Designing a nanobody against a mycobacterial GreA/GreB domain

How does a binder grip a surface where acidic side chains, exposed backbone and small hydrophobic patches lie side by side? It has to cover the nonpolar parts while repaying every polar group that it shields from water. Here that surface belongs to a Mycobacterium protein containing a transcription elongation factor GreA/GreB C-terminal domain, and the binder is a nanobody.

Target sequence: MDRLLRTGPAPSDNSDVLPGGTQVTLKFADGEVVTMHVISIVEETPVGREAETLTARSPLALALVGHKAGDKVTYSTPQGESQVELVALKLPK

Starting nanobody: DVQLQESGGGLVQAGGSLRLSCAASGSVLGFNMMGWWRQAPGKEREFVARISYDRRIGLADSVKGRFTISIDSAENTLALQMNRLKPEDTAVYYCFALAFGRYWGQGTQVTVSS

Here is the predicted structure of the unmutated complex.
């Protein structure tokens, strides 16, 4: 342990990404609602859920950091600006 | 709006090779993830390979050592190189992209004869 971690954010925490195991339910612009599973690295992808996984540092996952259920999240892609609705967020236990 | 079109499927003898391509209407460098799924007759669609925005790769155990996934940024395509093909690889192969939505191609048939 290189330091004590107490209440409040520490500079070395991964608070800038969604934790692995987070579930986010997204409503895409076409109206599709999908629950995505956040993973830290691609090797953590659950078998059978590879199309519903999202790596924590992907552009979409980074755009969701700091948002809450009900928020409409705008983010930039090479295809243009896009919007998703964060319908639900469930952190890992 | 993202459109995906697969090509390169066909009939090949066991032990042979095929290269599938997926042309995308958006930049392949800008997707959160792209990949390949396949569906054999009478079976559910199954994962084959994916490549993340940071170019990290995941492969199904059944294809490791035989299949390679890659992005060709000059041609703006996703590719699947399939070597040492087996009859069990016979399926319709689908390109998938995660961008601001989830997009599937129409599929290309791969048939591996004994």
């Amino acid at each position: 342990m290189d330091r004590l971690l107490r209440t409040g954010p520490a500079p070395s925490d991964n608070s800038d990404v969604l934790p692995g195991g987070t579930q986010v339910t997204l409503k895409f612009a076409d109206g599709e609602v999908v629950t995505m599973h956040v993973i830290s690295i691609v090797e953590e992808t659950p078998v059978g859920r590879e199309a519903e996984t999202l790596t924590a540092r992907s552009p979409l996952a980074l755009a969701l950091v700091g948002h809450k259920a009900g928020d409409k999240v705008t983010y930039s892609t090479p295809q243009g600006e896009s919007q998703v609705e964060l319908v639900a967020l469930k952190l890992p236990k | 709006d993202v459109q995906l079109q697969e090509s390169g499927g066909g009939l090949v003898q066991a032990g042979g090779s095929l290269r599938l391509s997926c042309a995308a209407s958006g930049s392949v460098l800008g997707f959160n993830m792209m990949g390949w799924w396949r569906q054999a007759p009478g079976k559910e669609r199954e994962f084959v390979a994916r490549i993340s925005y940071d170019r990290r790769i995941g492969l199904a155990d059944s294809v490791k050592g035989r299949f390679t996934i890659s992005i060709d940024s000059a041609e703006n395509t996703l590719a699947l190189q399939m070597n040492r093909l087996k009859p069990e690889d016979t399926a319709v192969y689908y390109c998938f992209a995660l961008a601001f939505g989830r997009y599937w191609g129409q599929g290309t048939q791969v048939t591996v004869s004994s």

Every structure and effect described here comes from computer modelling, and none is measured. Residues are numbered sequentially along each chain, without an antibody numbering scheme. All edits are to the binder, and each candidate is compared with the baseline, the best design up to that point.

1. Y53, in CDR2, lies against target R57, S58 and P59 and hydrogen-bonds to the R57 backbone. Is the Y53D variant worse at binding than the baseline? Prediction: Yes, far worse. The model cannot place it on the target with confidence. Aspartate probably cannot replace the broad aromatic face that covers this stretch, so Y53 stays.

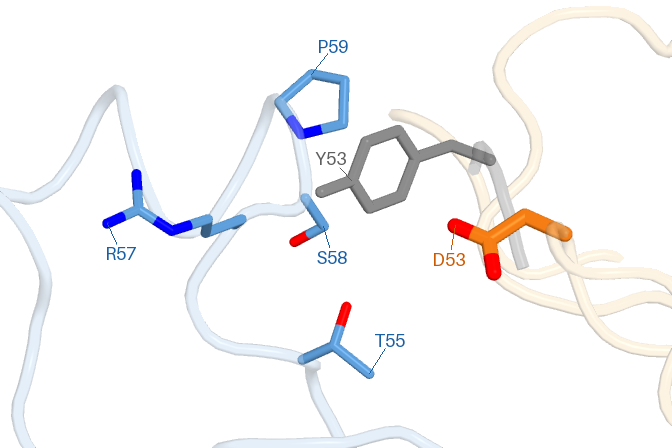
Y53D beside target T55, R57, S58 and P59, with the old side chain in gray, the new one in orange and target residues in blue. Throughout, dashed lines are the polar contacts of just the one model drawn; the discussion ignores those that don't recur across predictions.

2. R102, in CDR3, forms salt bridges with target E32 and E52, hydrogen-bonds to the A51 backbone and rests on F28 and V34. Does R102H leave affinity intact? Prediction: No, affinity drops steeply, and no reliable complex emerges. Histidine is shorter and mostly uncharged, so it is unlikely to span the two glutamates. The edit is discarded.

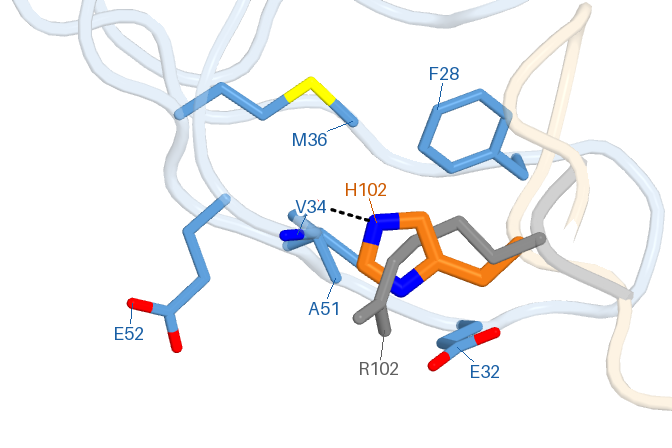
R102H among target F28, E32, V34, M36, A51 and E52.

3. The same arginine has both charged partners and nonpolar ones, target F28 and V34. If R102Y were the only difference from the baseline, would binding remain the same? Prediction: No, it would decrease greatly, leaving the pose uncertain. Tyrosine offers nonpolar surface but no salt bridges. Together with histidine, it suggests that this position needs a long, positively charged side chain, and R102 remains.

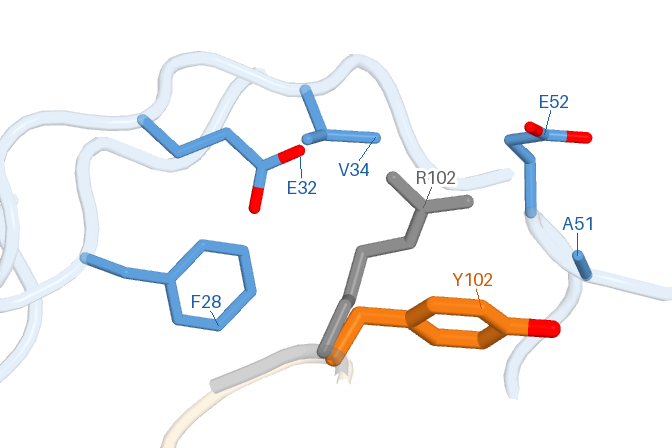
R102Y, overlaid on the earlier design's pose, with target F28, E32, V34, A51 and E52.

4. M33, in CDR1, only grazes target E50 and A51. Does M33S strengthen binding? Prediction: No, binding gets much weaker, with no dependable docking. Such light contacts do not explain the loss. Methionine may support the nanobody's own loops, and it is retained.

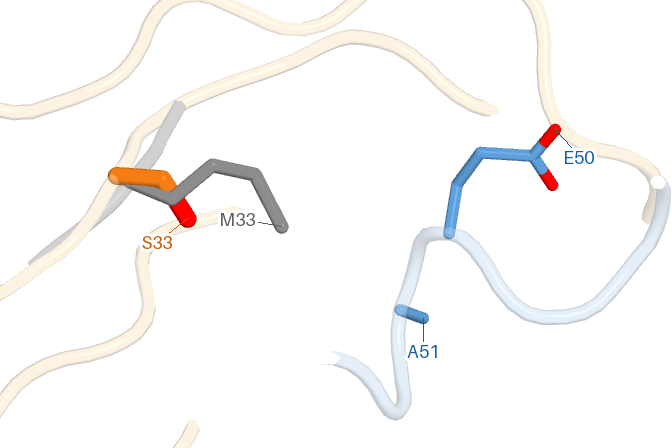
M33S near target E50 and A51.

5. R56, in CDR2, brushes target I41 and V42. Is binding enhanced by R56P? Prediction: No, it is greatly diminished, and the variant finds no convincing position. Little direct contact is at stake, so the likelier cause is proline itself, which restricts the backbone and removes its NH group. The baseline stands.

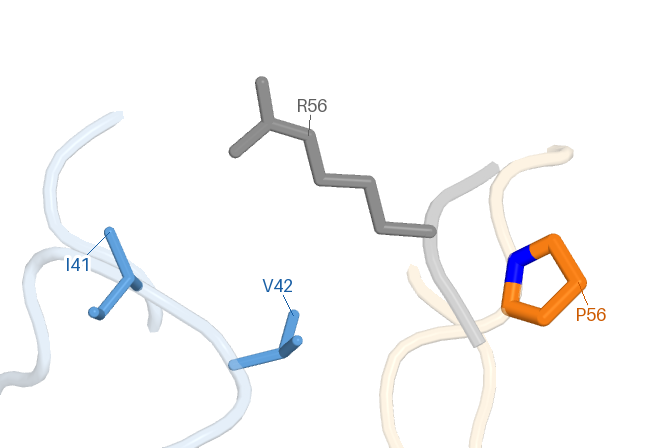
R56P near target I41 and V42.

6. N32, in CDR1, sits against target S58 and hydrogen-bonds to the L60 backbone. Would one anticipate N32R to bind less well than the baseline? Prediction: Yes, much weaker binding is anticipated, and the complex cannot be modelled reliably. Arginine is probably too long for this close approach to the target's main chain, and its side chain cannot accept a hydrogen bond. It is rejected.

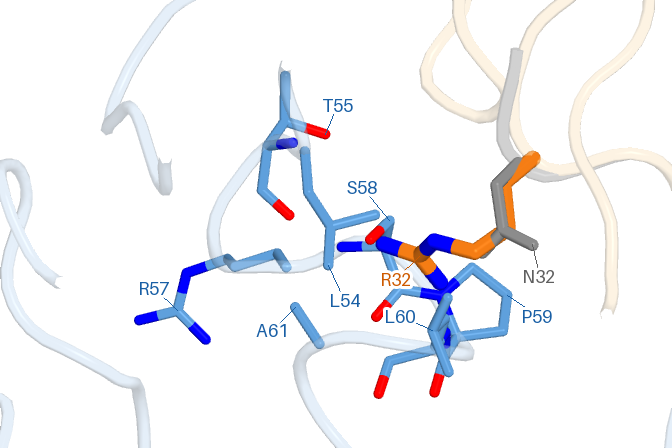
N32R, overlaid on the earlier design's pose, beside the target stretch from L54 to A61.

7. S27, in CDR1, has only a glancing contact with target Q79, while Y53 covers target R57 to P59. Is S27E/Y53N worse at binding than the baseline? Prediction: Yes, far worse, with no trustworthy pose. Losing the aromatic ring is a plausible cause, given candidate 1, but the edits cannot be separated. Neither is kept.

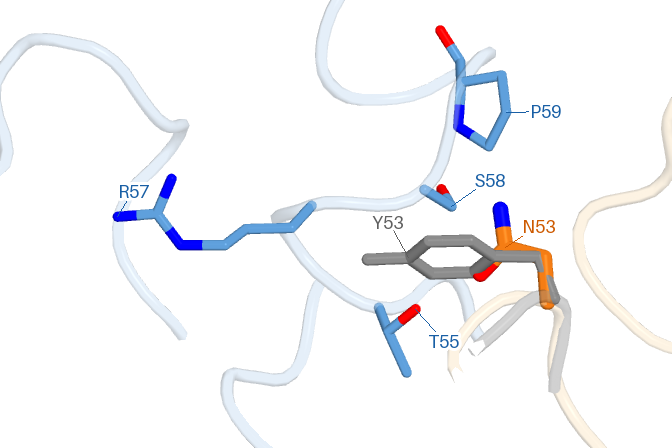
The Y53N edit, overlaid on the earlier design's pose, with target T55, R57, S58 and P59.

8. In CDR2, D54 has no stable contact with the target, and R56 just reaches target I41 and V42. Does D54E/R56E leave affinity intact? Prediction: No, affinity actually increases. E54 hydrogen-bonds to target T55 and the R57 backbone and lies along R57. E56 meets target V42 and hydrogen-bonds to its backbone. Binder R50 adds packing against target T45, while binder Y53 gives up its contacts with R57. The glutamates seem to suit the polar groups exposed here, although this candidate cannot divide the credit between them. Both enter the baseline.

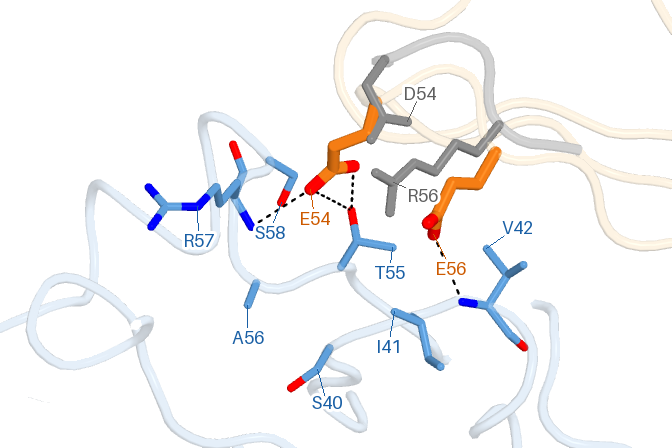
D54E/R56E with target S40 to V42 and T55 to S58.

9. Binder Y53 now rests on target S58 and P59, without its hydrogen bond. If Y53L were the only difference from the baseline, would binding remain the same? Prediction: No, it would decrease sharply, and the docking becomes unreliable. Hydrophobicity alone appears insufficient. Aromatic rings stack well against proline, which may be what leucine, aspartate and asparagine all miss. Tyrosine stays.

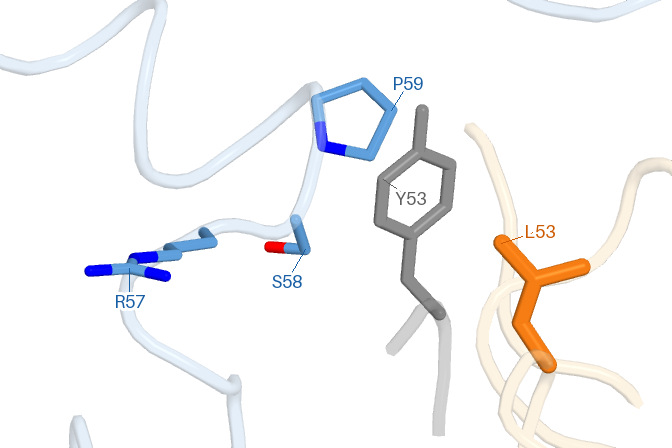
Y53L beside target R57, S58 and P59.

10. Binder E54 hydrogen-bonds to target T55 and the R57 backbone. Does E54G strengthen binding? Prediction: No, binding gets weaker. Glycine makes no lasting target contact, and binder R50 loses its packing against target V42 and T45. The glutamate thus appears to contribute in its own right, perhaps also by steadying CDR2, and it is retained.

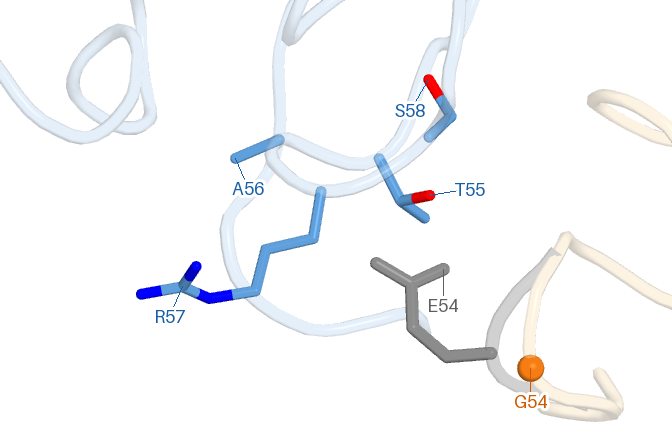
E54G beside target T55, A56, R57 and S58.

11. G30, in CDR1, has no consistent contact with the target. Is binding enhanced by G30S? Prediction: Yes, it is enhanced. Serine touches target P78, and elsewhere binder E56 comes close to the like charge of target E43. The small added contact may help, as may a less flexible CDR1 once glycine is replaced. G30S is carried forward.

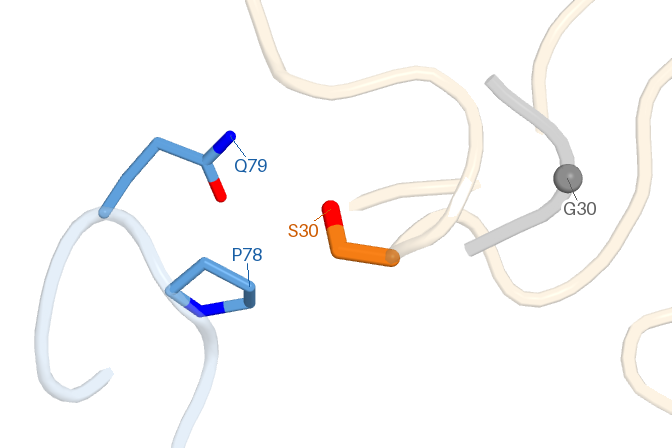
G30S near target P78 and Q79, with the old binder overlaid on the new pose.

12. Binder Y53 covers target S58 and P59, and G101, in CDR3, skims target F28. Would one anticipate Y53L/G101Y to bind less well than the baseline? Prediction: Yes, far weaker binding is anticipated, with no credible placement. Y53L alone did similar predicted damage in candidate 9. G101Y does not rescue it, but its own effect is unknown. Both are dropped.

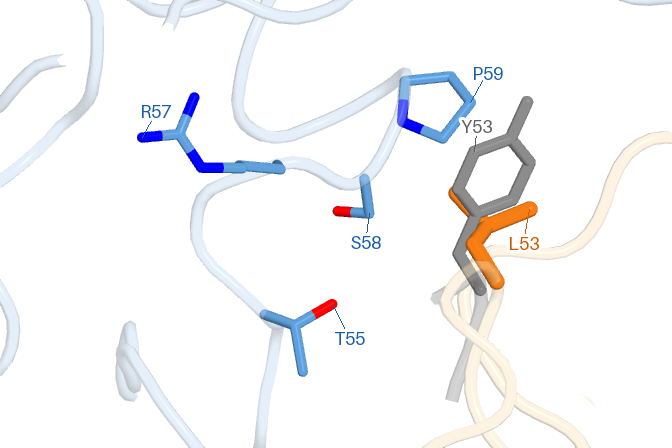
The Y53L edit, overlaid on the earlier design's pose, with target T55, R57, S58 and P59.

13. In CDR3, L98 lies against target M36, and F100 against target Y75, T77 and S82. Is L98W/F100Y worse at binding than the baseline? Prediction: Yes, much worse, and the model settles on no clear complex. Tryptophan may crowd M36, or the added hydroxyl may be buried without a partner. Either edit could be responsible, and neither is adopted.

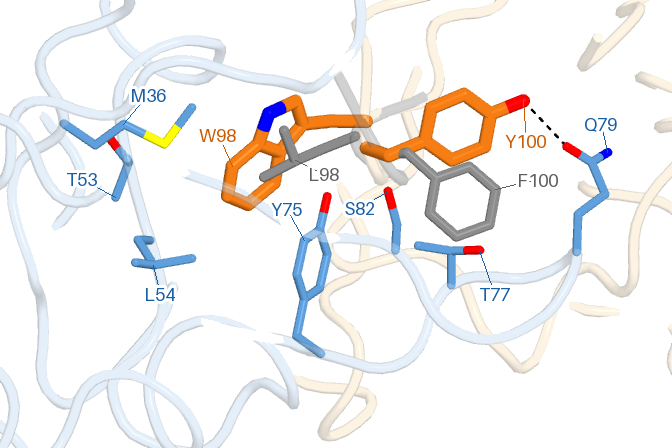
L98W/F100Y among target M36, T53, L54, Y75, T77, Q79 and S82.

14. R50, in CDR2, hydrogen-bonds to target T45, T53 and the V42 backbone, with its side chain against V42 and T45. Binder R102 pairs with target E32 and contacts V34 and the A51 backbone. Does R50Q/R102A leave affinity intact? Prediction: No, affinity drops heavily, and the pose is in doubt. Two positive charges are removed from an acidic surface. Candidates 2 and 3 suggest that losing R102 could be enough, so the cost of R50Q is unresolved. Both arginines stay.

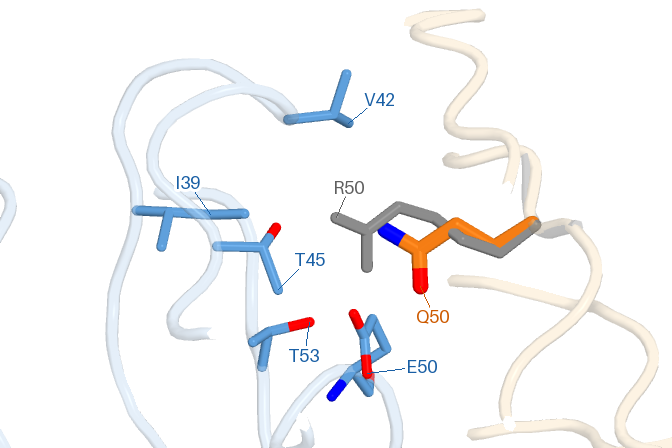
The R50Q edit, overlaid on the earlier design's pose, with target I39, V42, T45, E50 and T53.

15. Binder N32 nestles against target L54, S58 and L60 and hydrogen-bonds to the L60 backbone. If N32D were the only difference from the baseline, would binding remain the same? Prediction: No, it would increase. Aspartate keeps the same contacts. Binder F100 leaves target T77 and S82 for P59, L60 and A63, and binder A99 loses its backbone hydrogen bond to target Y75. L60 lies near the start of a helix, where free backbone NH groups welcome a carboxylate. That would fit the opposite result with arginine, though the repositioned F100 may also help. N32D joins the baseline.

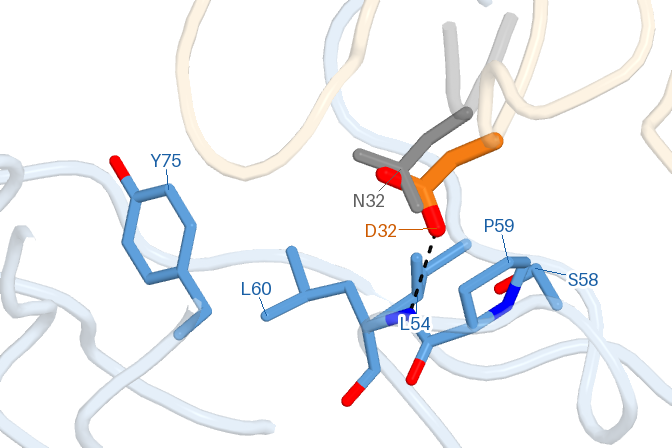
N32D among target L54, S58, P59, L60 and Y75.

16. Binder E54 lies along target R57 and hydrogen-bonds to its backbone and to T55. Does E54H strengthen binding? Prediction: No, binding gets weaker. Histidine still touches R57 but makes neither hydrogen bond. Binder E56 loses its I41 contact and its bond to the V42 backbone, and binder F100 trades target P59 for V84. Merely occupying the space seems insufficient, so E54 remains.

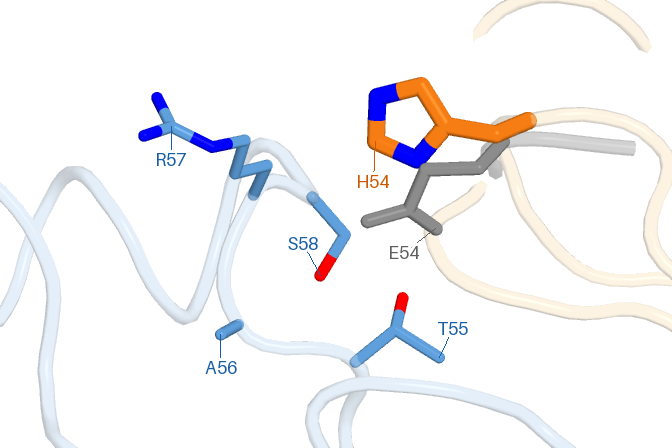
E54H beside target T55, A56, R57 and S58.

17. Binder E54 presents its carboxylate to target T55 and R57. Is binding enhanced by E54D, which restores the starting residue? Prediction: No, it is diminished. Aspartate holds no steady target contact, binder R50 slips off target V42, and binder E56 draws away from target I41 and E43. The charge is unchanged, so glutamate's extra methylene probably supplies the necessary reach. This supports a share of the credit for D54E in candidate 8, and the baseline holds.

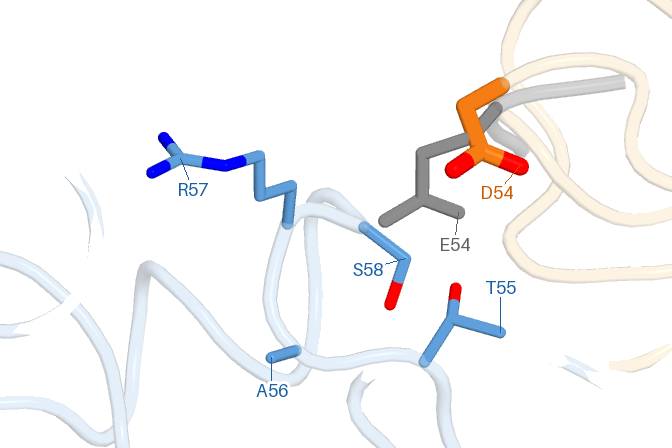
E54D beside target T55, A56, R57 and S58.

18. Besides its hydrogen bonds, binder E54 makes packing contact with target R57. Would one anticipate E54V to bind less well than the baseline? Prediction: Yes, much weaker binding is anticipated. Valine fails to engage the target. Binder R50, E56 and F100 lose contact with target V42, I41 and P59 respectively, and F100 picks up S82 and V84. Valine lacks both reach and polarity, and its branching may strain the loop, though the contacts do not show why it fares worse than glycine. It is set aside.

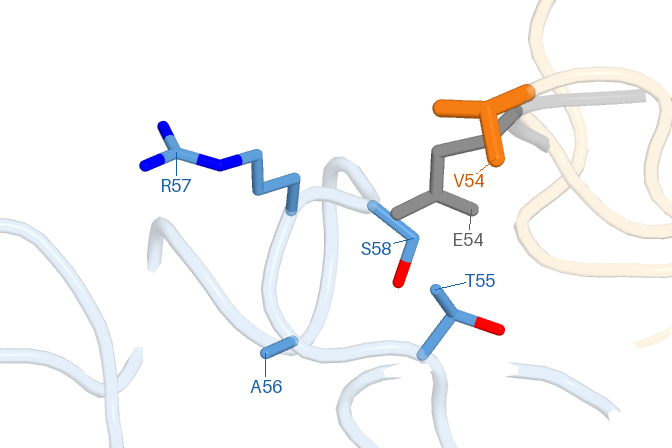
E54V beside target T55, A56, R57 and S58.

19. Binder E56 rests on target I41 and V42 and hydrogen-bonds to the V42 backbone, close to the negative charge of target E43. Is E56H worse at binding than the baseline? Prediction: Yes, worse. Histidine keeps only the packing against V42, while binder R50 gains a hydrogen bond to the backbone of target E50. Glutamate's backbone bond and I41 contact seem to outweigh any repulsion from E43, so it stays.

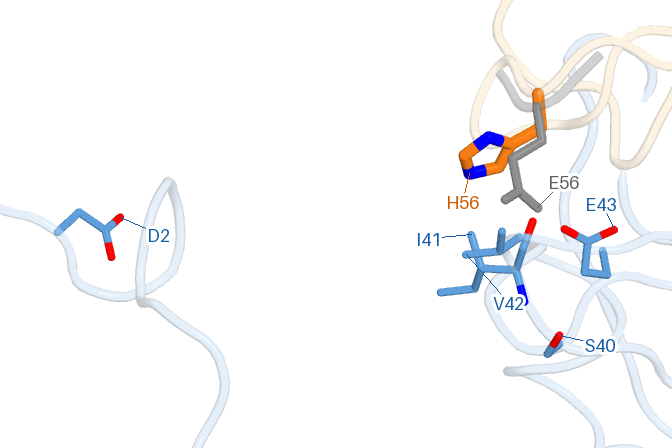
E56H with target D2, S40, I41, V42 and E43.

The best design overall is candidate 15, which carries G30S/N32D/D54E/R56E. It is predicted to bind far better than the starting nanobody, and its interface is modelled with confidence.

Final nanobody: DVQLQESGGGLVQAGGSLRLSCAASGSVLSFDMMGWWRQAPGKEREFVARISYEREIGLADSVKGRFTISIDSAENTLALQMNRLKPEDTAVYYCFALAFGRYWGQGTQVTVSS

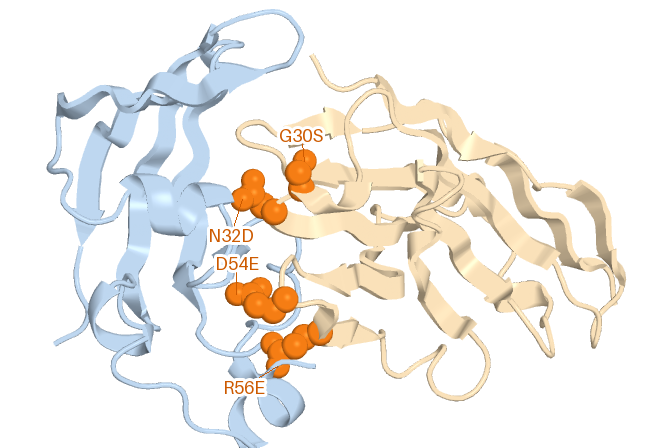
The final complex, with the target in pale blue, the binder in pale orange and the side chains that differ from the start as orange spheres.

For this target, the predictions favor carboxylates matched in length to its exposed backbone: aspartate at binder position 32 for target L60, glutamate at 54 for target T55 and R57, and glutamate at 56 for target V42. They also favor arginine at 102, between target E32 and E52, and tyrosine at 53, over target P59. Methionine is preferred to serine at 33, and serine to glycine at 30, although the P78 contact is not a steady feature of the final model.

Other binder residues carry the modelled interface without having been tested singly. R50 hydrogen-bonds to target V42, T45 and T53, L98 meets target M36, and F100 covers target P59, L60, A63 and Y75. Binder W37, F47 and F96 together enclose target E50 and A51. These are sensible to preserve.

The predictions argue against arginine at 32, a nonaromatic residue at 53, a shorter or uncharged side chain at 54, proline or histidine at 56, loss of the charge at 102, and enlarging 98 and 100 together. Throughout, they favor side chains that can reach a particular partner, which can matter more than matching the surface's overall charge.